# Substitutions in a minibinder against 5-oxoprolinase subunit A 1

Target, 5-oxoprolinase subunit A 1: MKIGINSDMGEGFGNYRICDDEALMSIVSSANVACGFHAGDPIIMDRMVRLAKQKGVEVGAHPGLPDLLGFGRRVIQMDAAELEKHMVYQIGALQAIAANAGHRVTHVSFHAAMGNMVNADPDMADVVARAIATINRDFIVFSQPDAEIVRAARKVGLRTLTLFLADRAYDENGHLVSRKLPNSVVTSTEAVAERVKRFLDSGTVQTIEGKSIKVEARSILIHSDTPGSVNLAGTVRRVIEQGGGEVTPATVLLN

Starting minibinder: VAKDELNEDQNERLHELRGEWVEENIGPPTRIPTAEEEAGFKAFVHAVHDEFLRQQAEEAARQ

In silico complex, binder last:
């Protein structure tokens, strides 16, 4: 069985880092690199791209809202055209940095509030998906399976990689439990190991209500800002490999 | 951990403190932050970062 592991990377600025990005880079098959709006800066972006190249990890753009203070998690109103331009700017910045480092960008994975907007709003999803396809028809779009951005990406011929978020609780409708609610983030290595094993065995997750729901996914995500994220990501990799699975890059998974 | 870098626990704590600072000083967002707001935020993050490095150095000196 082939499956990906991905995580957000380079989500600091200056000397500030959220987690040990180098350790995460040794575990994942795809890195979602912050593009300088919600986090990241040109120096960090260059470092992430060069580290990914060294370790054979695929790089994707991780664009977010222009809200460094809020880590891109606060809702800022903007129309579809404005959102599109913020995304295009960030993809372009990372593409140039990657080209200069002799690496390439293979996917787009949306951060937080920007992600919530394109996952929920069909008009924004359509605008954004068309823009991604215009930039590069070979880009893969990472998102949760029932998201508007997945529909829109598929409509314009982009490949999609659906995700299981091992460090987040799901509700009975398959949505992530709000970060404002207790137990919304799963931080126990034992809990993450059990969740990943269950997902690999049956394609299901137990919701916060105690129900079993199906999750269609080809890659497992751990957020870099989840407490103990490096240990959790290592646990995900260990569980996959101990079950006879192979951690596989997105471009290979979808080829 | 490299010299002049926070450890994982300090980074996690700083991430929490930045969220608290924004809630206390900026409030709910309706717009893109101003340059002054961003500068104040960066100053806070740098001050906490420097304090955590000072604590790390004190702990190392006791060992």
């Amino acid at each position: 069985m082939k499956i990906g592991i991905n995580s957000d990377m380079g989500e600091g600025f200056g000397n500030y880092r959220i987690c040990d990005d180098e350790a995460l880079m040794s575990i994942v098959s795809s890195a979602n690199v912050a593009c300088g709006f919600h986090a990241g800066d040109p120096i960090i972006m260059d470092r992430m791209v060069r580290l990914a190249k060294q370790k054979g990890v695929e790089v994707g753009a991780h664009p977010g809202l222009p809200d460094l203070l809020g880590f891109g998690r606060r809702v800022i109103q903007m129309d579809a055209a404005e959102l599109e331009k913020h995304m295009v700017y960030q993809i372009g910045a990372l593409q140039a940095i990657a080209a200069n480092a002799g690496h390439r960008v293979t996917h787009v994975s949306f951060h937080a509030a920007m992600g919530n907007m394109v996952n929920a709003d069909p008009d924004m999803a359509d605008v954004v998906a068309r823009a991604i396809a215009t930039i590069n028809r070979d880009f893969i779009v990472f998102s949760q399976p029932d998201a508007e951005i997945v529909r829109a990406a598929r409509k314009v011929g982009l490949r999609t990689l659906t995700l299981f978020l091992a460090d987040r609780a799901y509700d009975e409708n398959g949505h992530l439990v709000s970060r404002k609610l207790p137990n919304s983030v799963v931080t126990s290595t034992e809990a993450v190991a059990e969740r990943v094993k269950r997902f690999l065995d049956s394609g299901t997750v137990q919701t916060i209500e105690g129900k079993s729901i199906k999750v269609e996914a080809r890659s497992i995500l751990i957020h870099s800002d989840t407490p103990g994220s490096v240990n959790l990501a290592g646990t995900v990799r260990r569980v996959i490999e101990q079950g006879g699975g192979e951690v596989t890059p997105a471009t290979v998974l979808l080829n | 951990v490299a010299k002049d870098e926070l450890n994982e626990d300090q980074n996690e704590r700083l991430h929490e403190l930045r969220g608290e600072w924004v809630e206390e000083n900026i409030g709910p967002p309706t717009r893109i932050p101003t340059a002054e707001e961003e500068a104040g935020f960066k100053a806070f993050v740098h001050a906490v970062h420097d304090e955590f490095l000072r604590q790390q150095a004190e702990e190392a000196a006791r060992q």

All structures and outcomes described here were predicted by computation, and none was measured in an experiment.

## Candidate 1: E38M+F41Y

In the binder's second helix, Glu38 and Phe41 both lay against target Leu68 and Leu69, and Phe41 also met target Phe13. The candidate was expected to be a far weaker binder than the start, which remained the running best. No reliable pose emerged. A hydroxyl may be unwelcome in this nonpolar patch, but neither substitution was tested alone.

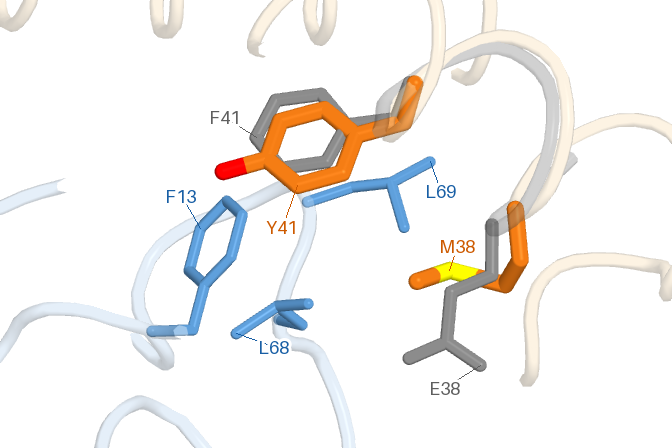
E38M+F41Y overlaid on the starting pose near target Phe13, Leu68 and Leu69, with old side chains gray, new ones orange and target residues blue. Throughout, dashed lines are the polar contacts of just the one model drawn; the text goes by what most predictions agree on, which may be fewer bonds.

## Candidate 2: V22Y+I32P

Val22, in the binder's first helix, touched target Leu69 and Arg74, while Ile32, in the loop between the helices, touched target Pro66. A much weaker binder was expected, and the pair was dropped. The binder could not be placed with confidence. Tyrosine's bulk or proline's constrained backbone could have been responsible.

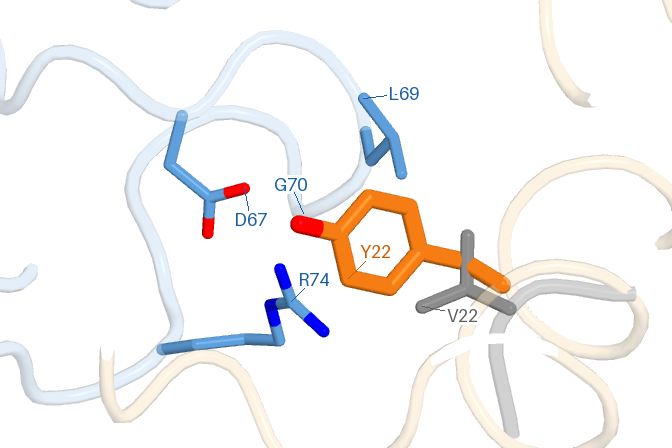
V22Y overlaid on the starting pose near target Leu69 and Arg74.

## Candidate 3: R18I+F41M

Binder Arg18, in the first helix, rested on target Tyr16 and Phe71 and hydrogen-bonded to the backbone of target Leu68. Binder Phe41 covered target Phe13, Leu68 and Leu69. Replacing both was expected to give a far weaker binder than the start. The pose was uncertain, and losing the hydrogen-bond donor, the aromatic ring or both may have mattered.

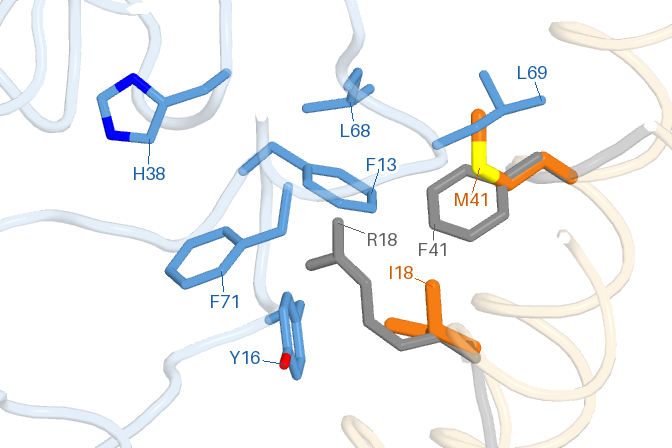
R18I+F41M overlaid on the starting pose among target Phe13, Tyr16, Leu68, Leu69 and Phe71.

## Candidate 4: I26F+H49N

Ile26 ended the binder's first helix against target Leu69, and His49, in the second helix, contacted target Asn15. Predicted binding was much weaker, so the start was kept. With no dependable structure, possible crowding by phenylalanine could not be separated from loss of the histidine ring.

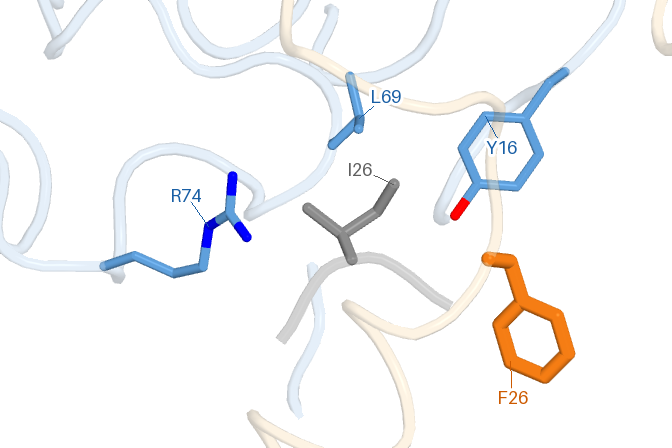
I26F overlaid on the starting pose near target Tyr16, Leu69 and Arg74.

## Candidate 5: R18M

Methionine replaced the binder arginine that spanned target Tyr16, Phe71 and the Leu68 backbone. This candidate was expected to be a weaker binder than the start and was set aside. Its contacts were unresolved. Methionine is long and flexible but cannot donate a side-chain hydrogen bond, which suggested that arginine's polar tip mattered.

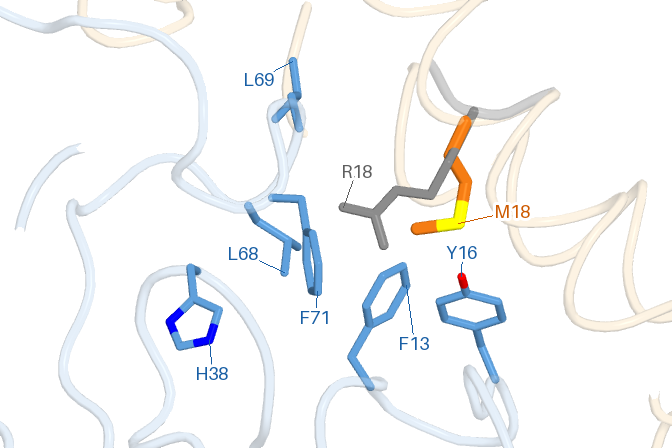
R18M overlaid on the starting pose near target Tyr16, Leu68 and Phe71.

## Candidate 6: V22I

Binder Val22, beside target Leu69 and Arg74, grew by one carbon. The expectation was a weaker binder, and valine stayed. No trustworthy pose was obtained. Since both residues are nonpolar and branched, limited room was a plausible explanation.

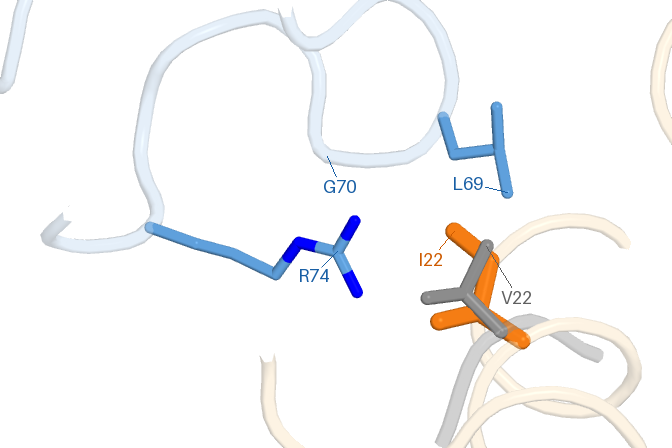
V22I beside target Leu69, Gly70 and Arg74.

## Candidate 7: V22Y

Tyrosine alone now replaced binder Val22 at its contact with target Leu69 and Arg74. Relative to the start, this was expected to be a far weaker binder. Its placement was uncertain, but V22Y evidently sufficed for a large loss without I32P. Tyrosine fared worse than isoleucine, as would fit a site suited to a small side chain.

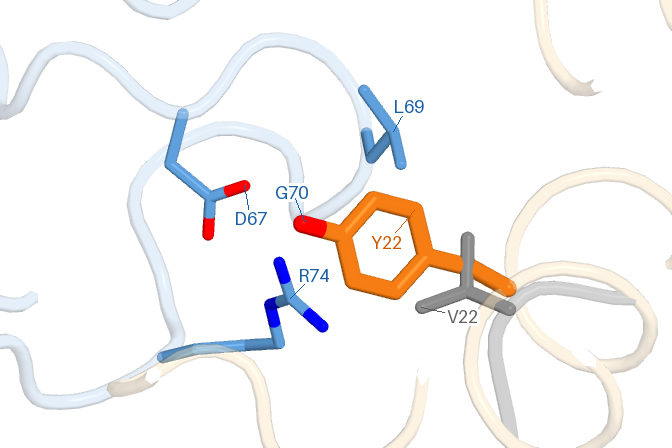
V22Y overlaid on the starting pose near target Asp67, Leu69, Gly70 and Arg74.

## Candidate 8: E12I+I32E

Glu12, in the binder's first helix, touched target Pro227 and hydrogen-bonded to the backbone of target Gly228. Binder Ile32 sat on target Pro66. The pair was expected to bind far more weakly and was not kept. No convincing complex was predicted. Losing the hydrogen bond or putting charge into a nonpolar contact could each have contributed.

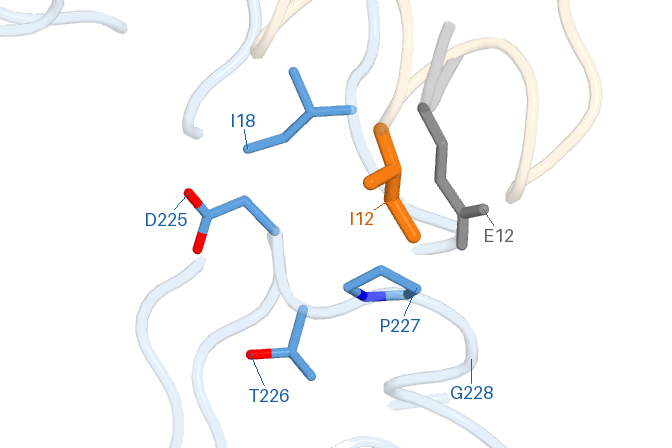
E12I near target Asp225, Pro227 and Gly228.

## Candidate 9: R18Y

An aromatic ring took the place of binder Arg18, next to target Tyr16, Phe71 and the Leu68 backbone. A far weaker binder was expected, leaving the start as the running best. The pose was again unreliable. Together with R18M, this suggested that neither a nonpolar chain nor a ring could supply arginine's reach and hydrogen bonding.

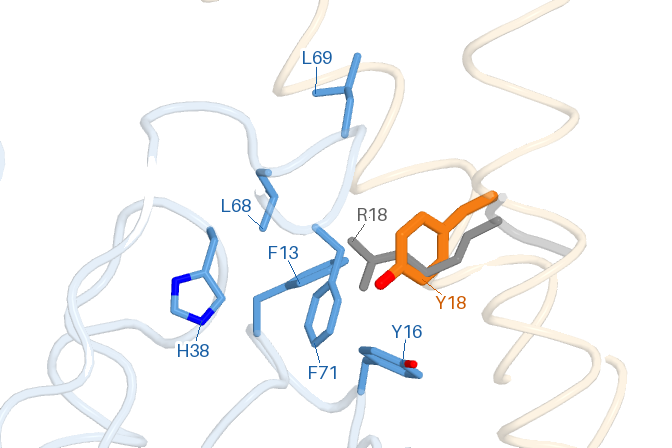
R18Y among target Tyr16, Leu68 and Phe71.

## Candidate 10: K42I

Lys42, in the binder's second helix, leaned on target Leu68. With isoleucine there, the candidate was expected to be a comparable binder, and the running best did not change. Ile42 kept that contact and also reached target Phe13. Lysine's hydrocarbon stem probably provided adequate packing already, with its charge contributing little.

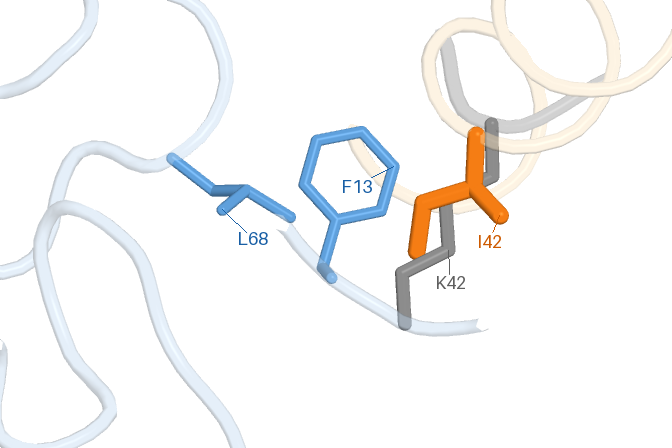
K42I beside target Phe13 and Leu68.

## Candidate 11: E8D+T30N

Glu8, in the binder's first helix, only grazed target Gly228 and Ser229, and Thr30, in the connecting loop, had no lasting target contact. This candidate was expected to be a stronger binder and became the running best.

Asp8 made no steady contact, whereas Asn30 settled against target Arg74 and Val75 and hydrogen-bonded to the Val75 backbone. The backbone of binder Arg31 also gained a hydrogen bond to target Arg74. Elsewhere, binder Glu12 lost its bond to target Gly228, binder His15 lost its packing with target Phe71 and its bond to target Asp225, and binder Glu5 approached the like-charged target Asp20. Anchoring the loop through asparagine's amide may have outweighed these costs, although neither substitution was isolated.

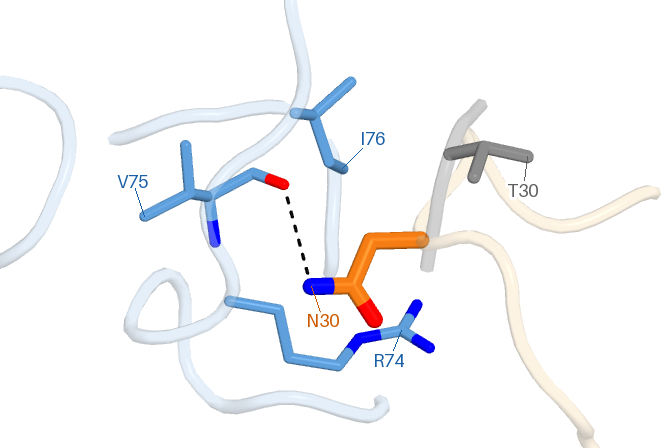
T30N beside target Arg74, Val75 and Ile76.

## Candidate 12: V22D+K42Q

In the new running best, binder Val22 touched target Leu69, and binder Lys42 touched target Phe13 and Leu68. Changing both was expected to yield a much weaker binder, so neither was carried forward. The complex could not be modelled reliably. A carboxylate against leucine was a plausible cost, but glutamine's share remained unknown.

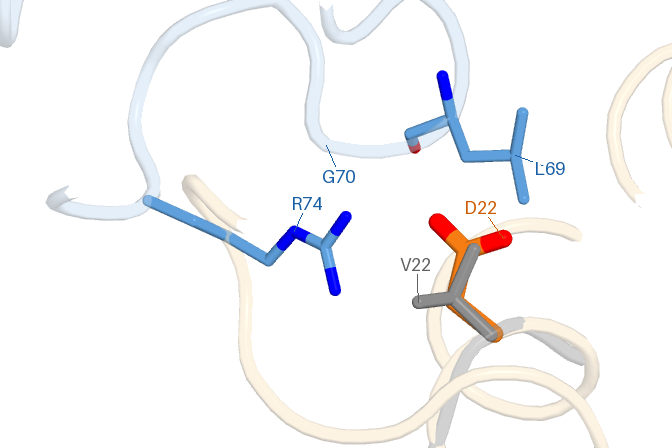
V22D overlaid on the running best's pose near target Leu69, Gly70 and Arg74.

## Candidate 13: L6P

Leu6, in the binder's N-terminal loop, had no persistent contact with the target. The proline variant was expected to be a far weaker binder than the running best and was set aside. It had no dependable pose, and the contacts did not explain the loss.

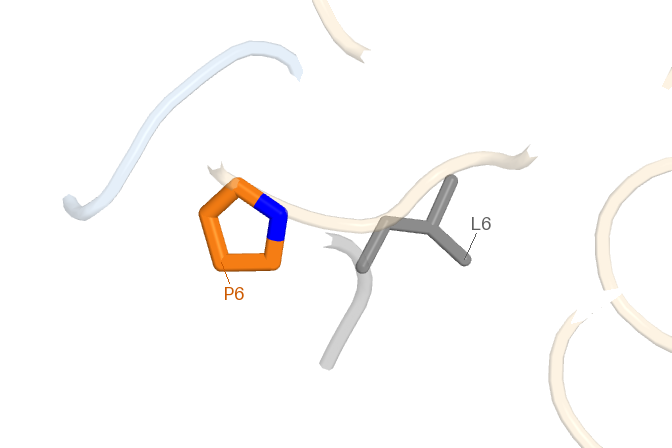
L6P overlaid on the running best's pose, with no target residue close enough to draw.

## Candidate 14: I32L+P33I

In the binder's connecting loop, Ile32 contacted target Pro66 and Ile76, and Pro33 contacted target Asp67 and Leu69. Much weaker binding was predicted, and the running best stood. The new contacts could not be assigned. Both replacements were nonpolar, so side-chain shape or loop stiffness probably mattered beyond hydrophobicity alone.

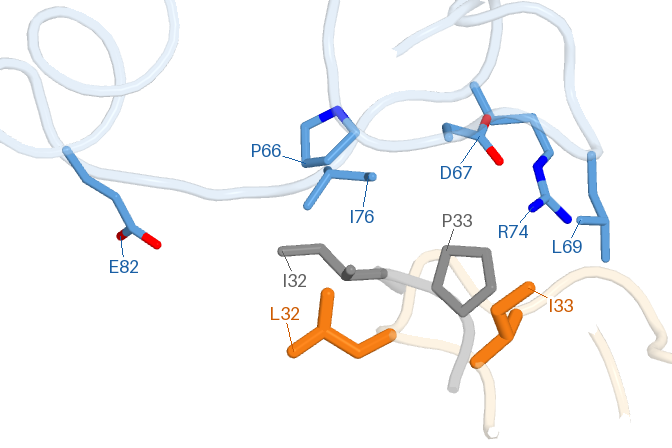
I32L+P33I near target Pro66, Asp67, Leu69 and Ile76.

## Candidate 15: E5V+L6P

In the binder's N-terminal loop, Glu5 lay near the negative charge of target Asp20, while Leu6 had no steady partner. Together the substitutions were expected to make a stronger binder, and both joined E8D+T30N in the running best.

Val5 packed against target Cys19, and Pro6 just brushed target Arg17. Binder Ala2 gained contact with target Asp20, and binder His49 hydrogen-bonded to the backbone of target Arg17. Because L6P alone had fared poorly on the same background, E5V accounted for the reversal, probably by exchanging charge repulsion for nonpolar packing. Whether proline helped once valine was present was not tested.

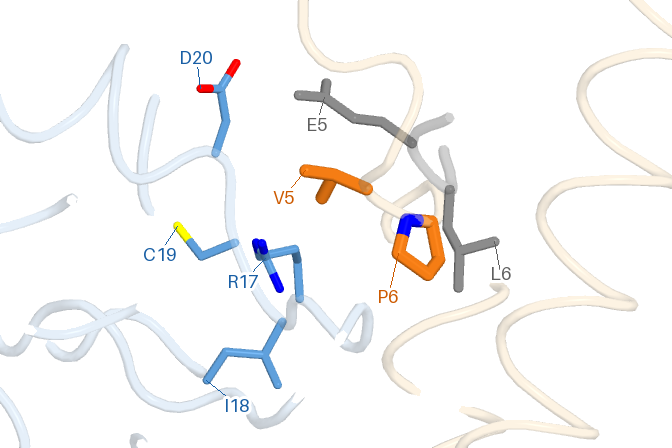
E5V+L6P beside target Arg17, Ile18, Cys19 and Asp20.

## Candidate 16: I32M+K42W

Binder Ile32 rested on target Pro66 and Ile76, and binder Lys42 on target Phe13 and Leu68. This pair was expected to be a far weaker binder than the running best and was dropped. No pose was secure. Methionine may have fitted less well than branched isoleucine, or tryptophan may have been too large.

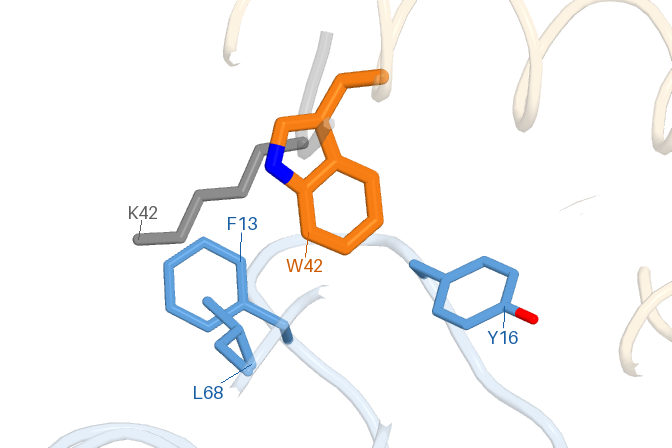
K42W near target Phe13, Tyr16 and Leu68.

## Candidate 17: L14Y+I32E

Leu14, in the binder's first helix, touched target Tyr16, while binder Ile32 met target Pro66 and Ile76. The prediction was for a much weaker binder, and the running best was retained. The binding arrangement was unclear. Glutamate seemed ill suited to these nonpolar neighbours, as in candidate 8, but the larger ring at position 14 could also have interfered.

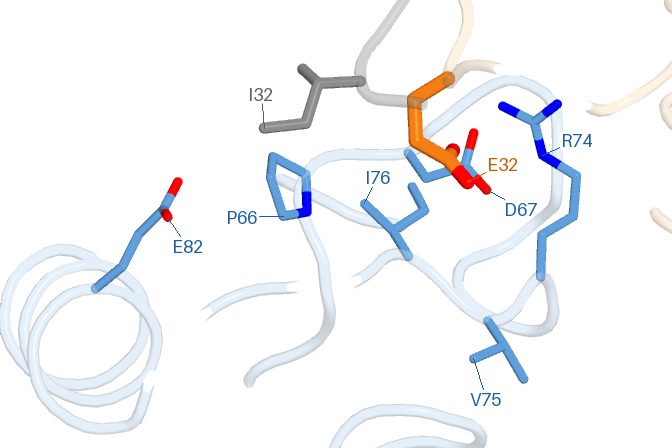
I32E overlaid on the running best's pose near target Pro66, Asp67, Ile76 and Glu82.

## Candidate 18: H15F

His15, in the binder's first helix, by now made only glancing contact with target Asp225. With phenylalanine there, a stronger binder was expected, and the candidate became the running best.

Phe15 packed against target Ile18, Phe71 and Asp225. Packing also returned between binder Val22 and target Arg74, and between binder Asn30 and target Val75. Histidine had already lost its hydrogen bond, so a nonpolar ring probably filled this partly hydrophobic site at little cost.

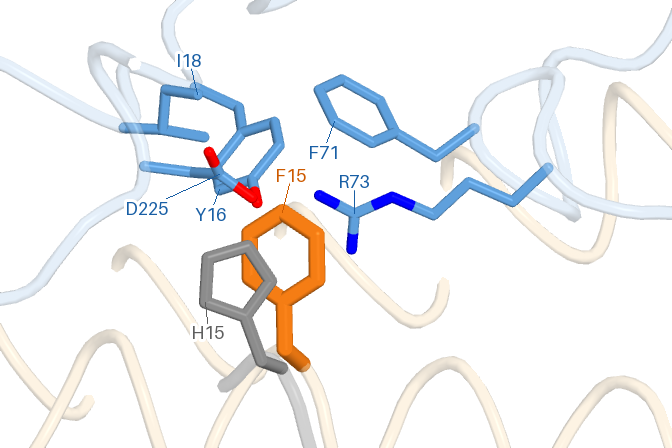
H15F among target Ile18, Phe71 and Asp225.

## Final design: E5V+L6P+E8D+H15F+T30N

Candidate 18 was the best overall and was expected to be a far stronger binder than the start, with a confidently predicted interface.

Final sequence: VAKDVPNDDQNERLFELRGEWVEENIGPPNRIPTAEEEAGFKAFVHAVHDEFLRQQAEEAARQ

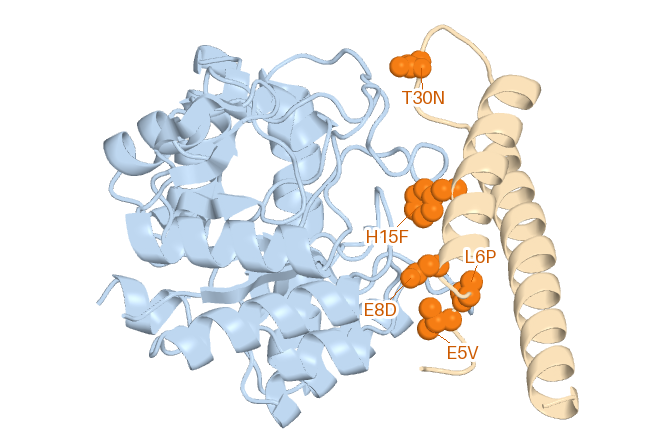
The whole final complex, with the target pale blue, the binder pale orange and side chains that differ from the start as orange spheres.

## What the predictions favored

The predictions favored close packing over target Phe13, Tyr16, Leu68 and Leu69, carried by binder Leu14, Trp21, Val22, Ile26, Glu38, Phe41 and Val45. Position 22 did best with small, nonpolar valine, whereas position 42 accepted lysine or isoleucine. Binder position 15 favored a nonpolar ring facing target Ile18 and Phe71, and position 5 a small nonpolar residue beside target Cys19.

Around this packing, polar side chains met the target's backbone: binder Arg18 at target Leu68, binder Asn30 at target Val75, and binder Asp8, His46 and His49 at target Gly228, Phe13 and Arg17, respectively. Binder Asp4 added a modelled salt bridge to target Arg17. Of these binder residues, only Arg18 was tested on its own.

The predictions argued against replacing binder Arg18, enlarging Val22, leaving an acid near target Asp20, or introducing Pro6 without Val5. They also favored keeping Ile32 and Pro33 in the binder's loop, though that evidence came entirely from paired substitutions.